The target was Spore coat protein U domain-containing protein, from Enterobacteriaceae.

Target sequence, possibly a single domain: MAIFTMLLSNKSISTTVQASFKISEHIFNGCQISQKKEIDFGNLSIAELVDKRPVAVGEIDVCCTPGVVIGVTLDGGKAASNNQRNMQTPDHKLLSYDIFFDPAYTLLWPPNLNHEYSEATSEPIAIPLYARLDTHNSIPKTGNYQDVINVTVKY

Starting nanobody, numbered sequentially along the chain: EVQLVESGGGLVQPGGSLTLSCAASGFDFTINSMAWYRQAPGKKRELVAGIFRDGDPGYADSVKGRFTISRDNAKNSVYLQMNSLRAEDTAVYYCAAVVRDLVAGQWGLYWGQGTLVTVSS

A model of the two together, with the target as the first chain:
Amino acid sequence: MAIFTMLLSNKSISTTVQASFKISEHIFNGCQISQKKEIDFGNLSIAELVDKRPVAVGEIDVCCTPGVVIGVTLDGGKAASNNQRNMQTPDHKLLSYDIFFDPAYTLLWPPNLNHEYSEATSEPIAIPLYARLDTHNSIPKTGNYQDVINVTVKY
Amino acid sequence: EVQLVESGGGLVQPGGSLTLSCAASGFDFTINSMAWYRQAPGKKRELVAGIFRDGDPGYADSVKGRFTISRDNAKNSVYLQMNSLRAEDTAVYYCAAVVRDLVAGQWGLYWGQGTLVTVSS
């Protein structure tokens, strides 16, 4: 009984951002992507999901050969539908979320929109990922929600 | 074609007020997010305020309590009411939108031409 109660009361929601890059025909302009911080919403109660829109901030660093202008894209994750990003449980229950360019969560970063950054220097370009849950005014099922976002750097 | 046209900039004294307007066309205004950004000379473009598609506003810390963003879906317009203006608010103000081209299915980030706000005695 205690084990079932703990599993039913565990409302852990998390998103993992996976760093990746394309190898282009211009291999002399190499880039390294590192994941500094995962997008992790933590453990959330139903009340928090209903009454608030929980946020989480992830970060990736991109370090490229100095002098290149880079573009960064994020995919829709593993459970996107109609350009809506979703986290999912192992039994495929969905919880929607959005990624934003800004810390006020106002300008959406949709799947596959390329964003150009200024020319690379010897310092990494820090790219924050501002994520916010969207329940669409419904109560989500309890469970462990996850997603994987592929990051592509173009140069 | 997506178009964003800002207006309402001008010269104002410290402590004064201005209202900026952004008229939007070429997309479904009611389902997109709109934002105001600004760029002062020698600085990076920075968020000022935005409205997410559900109507929830957000503000940069530097303008909270002084600026108010609103939208009028009937006029396809976003407004920025700026009160208690300070010299550091001097910048070119840009309207921004992220819009999906429904025919091509591609997203784009669009900016207006900008409107200059100068706060000076």

All structures and binding outcomes here were computational predictions, not measurements, and experiments might tell a different story.

The first variant changed glycine 108 to proline in the binder's CDR3, where the glycine only grazed target Leu113. It scored far below the parent, and the model could not place it on the target with confidence. So faint a contact hardly explained the loss, but proline restricts the backbone, and the loop may have needed a shape that glycine allowed.

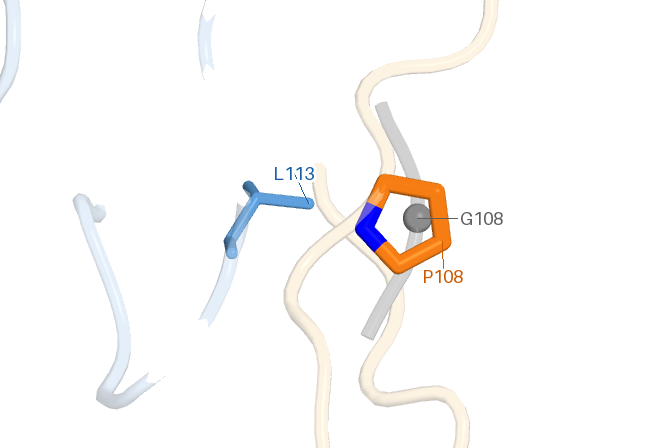
Glycine 108 to proline, laid onto the parent's pose near target Leu113, with the old residue gray, the new one orange and the target blue. In every panel, a dashed line is a polar contact in that particular model; the text goes by what most predictions agree on, which may be fewer bonds.

In CDR2, we then had phenylalanine 52 to glutamine, at a ring that rested against target Phe100. This mutation was predicted to weaken binding greatly. No reliable complex emerged, plausibly because a flexible, polar amide was a poor substitute for the packing of one aromatic ring against another.

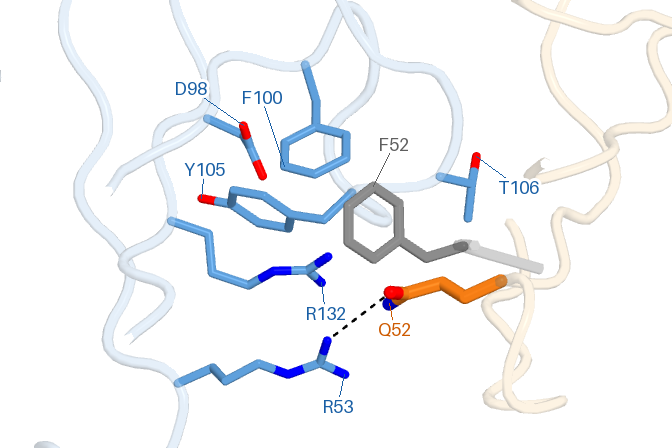
Phenylalanine 52 to glutamine, with target Asp98, Phe100 and Tyr105.

Next door came arginine 53 to tyrosine. In the parent, this binder arginine formed a salt bridge with target Asp98. By the score, the variant was far inferior, and its position on the target was uncertain. Tyrosine can donate a hydrogen bond but carries no positive charge, so losing the charge pair was a likely cause.

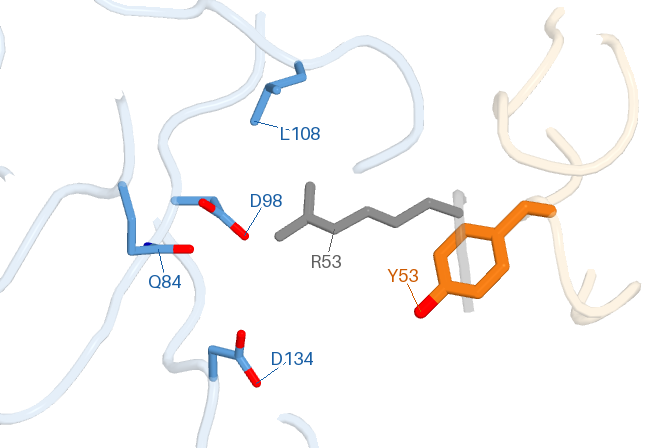
Binder arginine 53 to tyrosine, with target Gln84, Asp98 and Asp134.

Another CDR2 variant took glycine 50 to asparagine, where the binder just brushed target Thr106. It was expected to be a much weaker binder than the parent. The model found no convincing way to dock it. A glycine can mark a place with little room for a side chain, and asparagine may have crowded this one.

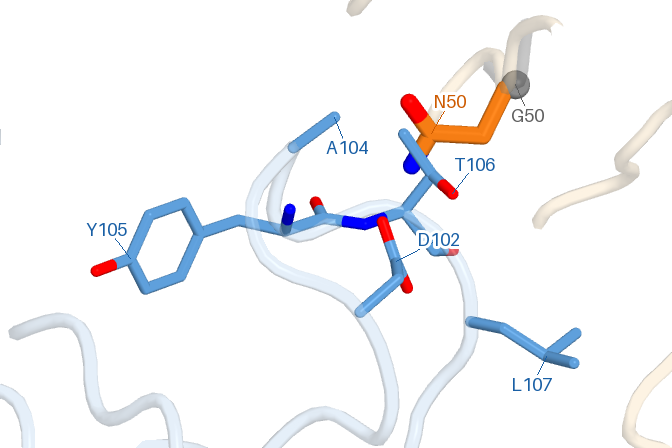
Glycine 50 to asparagine, laid onto the parent's pose near target Tyr105, Thr106 and Leu107.

Phenylalanine 52 to tyrosine added a hydroxyl to the binder ring that lay against target Phe100. The variant scored about level with the parent and was not carried forward. The tyrosine kept the Phe100 packing and made a hydrogen bond to target Asp98. Elsewhere, binder Val98 gained contact with target Leu113, while binder Asp56 stopped packing against target Arg53. Keeping the ring seemed to preserve what glutamine had lost, but the added hydrogen bond brought no evident net benefit.

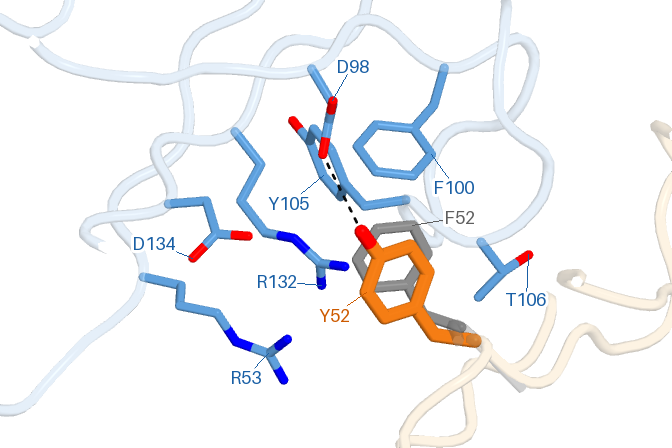
Phenylalanine 52 to tyrosine, with target Arg53, Asp98 and Phe100.

Back in CDR3, arginine 100 to proline replaced a side chain that only skimmed target Asn83. This variant scored below the parent. The proline made no consistent contact with the target, and it may have been too short to reach Asn83 or too restrictive for the loop.

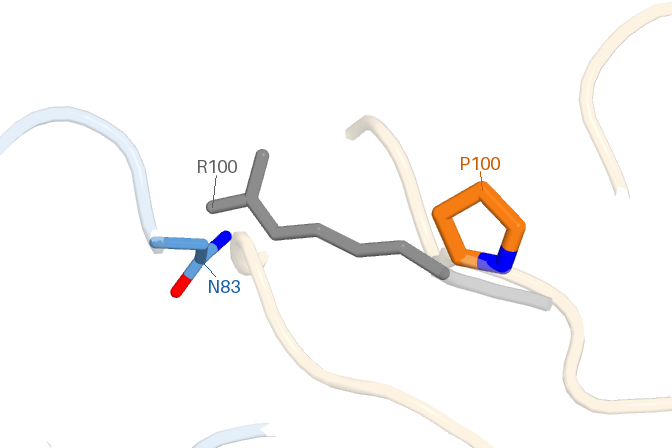
Arginine 100 to proline, beside target Asn83.

Arginine 100 to tryptophan altered the same binder position, with the same glancing contact on target Asn83. It was predicted to strengthen binding, and the variant became the parent. Trp100 packed against Asn83, probably because its broad, flat ring offered a steadier surface than either a mobile arginine or a compact proline. A position that had contributed little contact thus had room to contribute more.

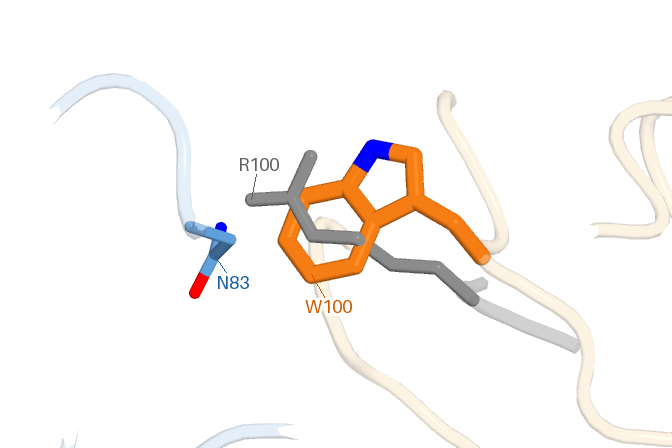
Arginine 100 to tryptophan, beside target Asn83.

With Trp100 in place, phenylalanine 52 to tyrosine came up again. In this parent, the binder's phenylalanine touched target Phe100 and Leu108. The variant was inferior by the score. Tyr52 again packed against Phe100 and hydrogen-bonded to target Asp98, but it no longer met Leu108. Binder Arg53 lost its salt bridge to Asp98, binder Trp100 lost its packing on target Asn83, and binder Ser33 moved its hydrogen bond from the backbone of target Leu108 to that of Thr106. The hydroxyl may have competed for Asp98 and shifted the interface in this background, although the same mutation had been neutral before.

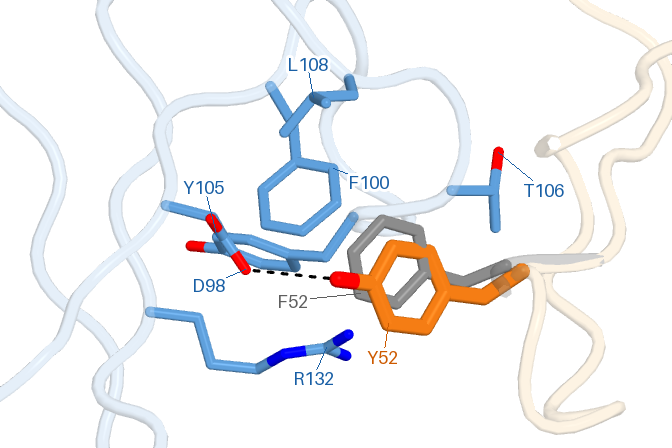
Phenylalanine 52 to tyrosine, with target Asp98, Phe100, Thr106 and Leu108.

Glycine 108 to aspartate put a charge on the CDR3 residue that lightly touched target Leu113. The prediction was weaker binding. Aspartate still made only marginal contact with Leu113, and although binder Val98 now packed on that leucine, binder Ser33 lost its hydrogen bond to the backbone of target Leu108. Together with the proline result, this suggested that the loop benefited from glycine's small size or backbone freedom.

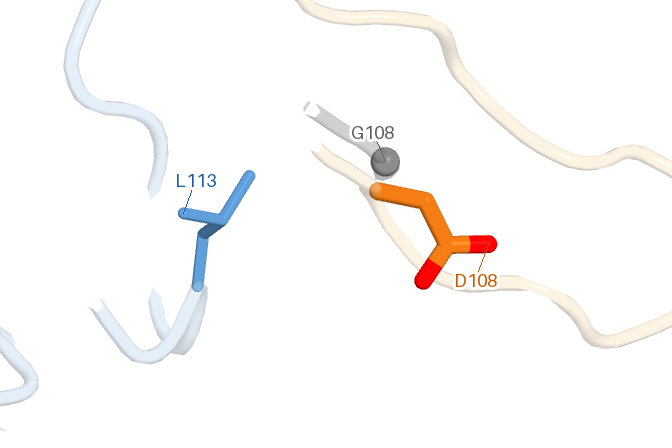
Glycine 108 to aspartate, beside target Leu113.

In CDR1, alanine 35 to isoleucine enlarged a side chain that sat against target Leu107. The variant scored far below the parent, with no dependable binding arrangement. Isoleucine suits a leucine chemically, but binder Tyr37 and Val98 also pressed on Leu107, so the larger, branched side chain probably took up space that the leucine needed.

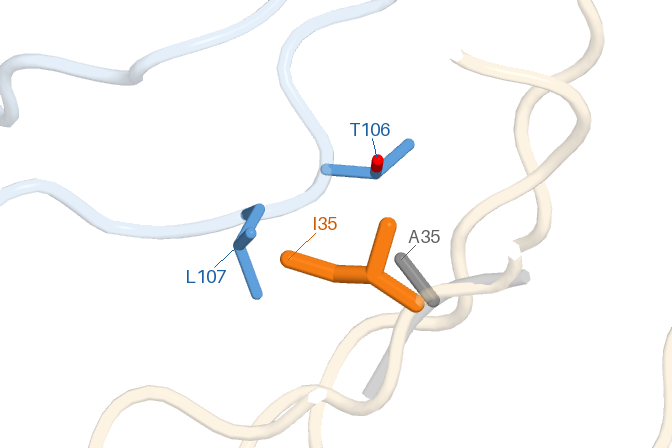
Alanine 35 to isoleucine, laid onto the parent's pose near target Thr106 and Leu107.

Arginine 53 to asparagine shortened a binder residue that, in this parent, hydrogen-bonded to target Gln84 and formed salt bridges with target Asp98 and Asp134. A much weaker binder was expected from this change, and the model could not settle on a complex. As with tyrosine here, the ability to form hydrogen bonds apparently could not replace a positive charge reaching into an acidic patch.

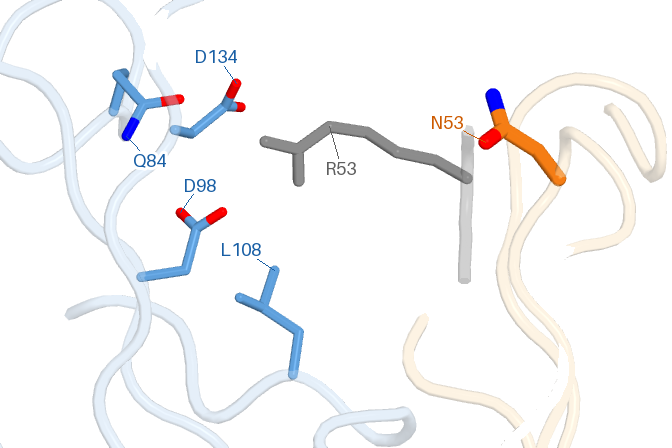
Binder arginine 53 to asparagine, with target Gln84, Asp98 and Asp134.

One step along CDR2 was aspartate 54 to serine. The aspartate formed a salt bridge with the target's own Arg53. This mutation was predicted to weaken binding sharply, and it left no trustworthy picture of the interface. Serine is shorter and neutral, so it presumably could not hold the target's arginine as the carboxylate had.

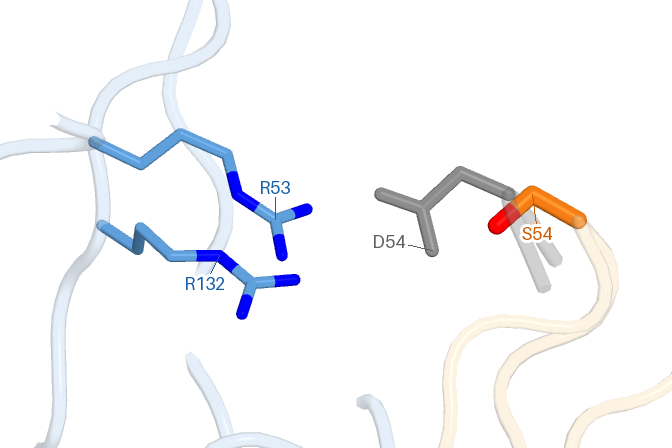
Aspartate 54 to serine, with target Arg53 and Arg132.

Aspartate 56 to methionine removed another CDR2 carboxylate that was paired with target Arg53. The variant scored above the parent and took its place, carrying Trp100 with it. Met56 packed against the target's arginine, and binder Trp107 gained contact with target Pro111. Arginine offers a hydrocarbon stem and a flat face as well as a charge. With binder Asp54 still supplying a salt bridge, packing may have been worth more here than another acid, which costs energy to remove from water.

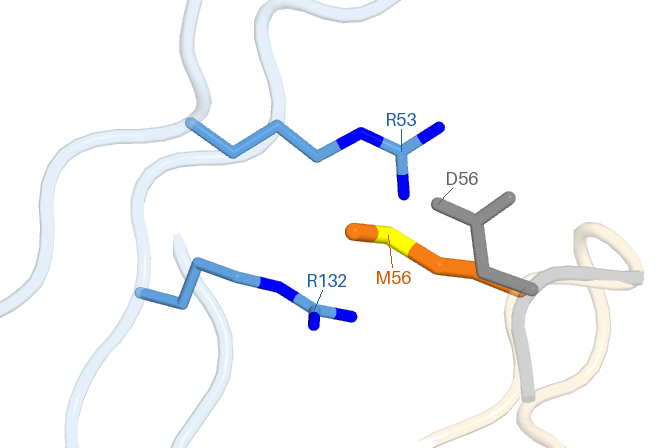
Aspartate 56 to methionine, with target Arg53 and Arg132.

On that new parent, arginine 53 to lysine kept the positive charge of the binder residue that engaged target Gln84 and Asp98. The result was inferior by the score. Lysine held no lasting contact with the target, and binder Leu109 came away from target Phe101. The penalty was milder than for the neutral replacements, which suggested that charge helped, but that arginine's reach and forked hydrogen-bonding group mattered too.

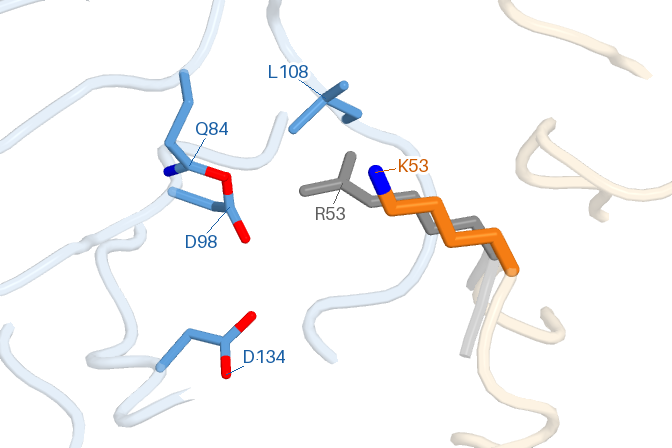
Binder arginine 53 to lysine, with target Gln84, Asp98 and Asp134.

Methionine 56 to lysine exchanged the binder side chain lying against target Arg53 for a charged one of similar length. This variant was expected to be a weaker binder. The lysine brought its positive charge close to that arginine, and the contact between binder Leu109 and target Phe101 was lost. Repulsion was the likely reason, a problem that neither aspartate nor methionine had posed.

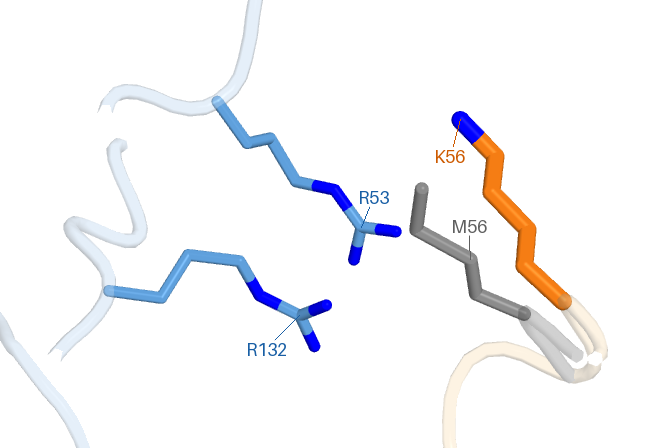
Methionine 56 to lysine, with target Arg53 and Arg132.

In CDR3, valine 98 to tryptophan changed a residue nestled against target Leu107, Leu108 and Pro110. It scored far below the parent and could not be positioned reliably. Unlike position 100, this site was already closely packed, and the large ring probably did not fit.

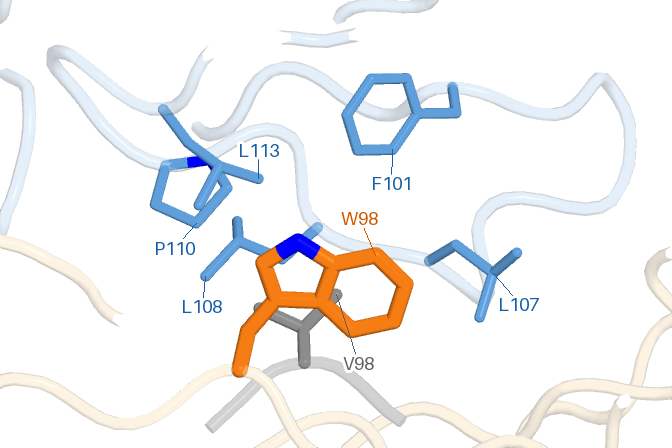
Valine 98 to tryptophan, with target Leu107, Leu108 and Pro110.

The best design overall therefore carried arginine 100 to tryptophan and aspartate 56 to methionine. It scored far above the starting nanobody, with moderate confidence in its predicted interface.

Final sequence: EVQLVESGGGLVQPGGSLTLSCAASGFDFTINSMAWYRQAPGKKRELVAGIFRDGMPGYADSVKGRFTISRDNAKNSVYLQMNSLRAEDTAVYYCAAVVWDLVAGQWGLYWGQGTLVTVSS

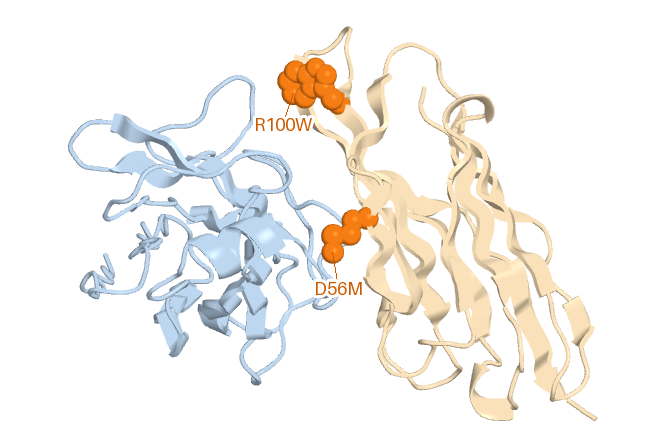
The whole final complex, with the target pale blue, the binder pale orange, and binder Met56 and Trp100 as orange spheres.

So what did this target want from a binder? The predictions favored a snug, largely nonpolar fit around the target loop bearing Leu107, Leu108, Pro110 and Leu113, supplied by binder Ala35, Tyr37, Val98, Trp107 and Leu109, with a hydrogen bond from binder Ser33 to the loop's backbone. In CDR2, they favored phenylalanine at 52 against target Phe100, arginine at 53 toward target Asp98 and Gln84, and aspartate at 54 opposite target Arg53. The gains came with added packing, from methionine at 56 on target Arg53 and tryptophan at 100 on target Asn83.

The predictions argued against extra bulk at binder positions 35 and 98, replacing the glycines at 50 and 108, proline at 100, and a positive charge at 56. They also disfavored giving up the ring at 52 or the salt bridges at 53 and 54, where even lysine did not stand in for the binder's arginine.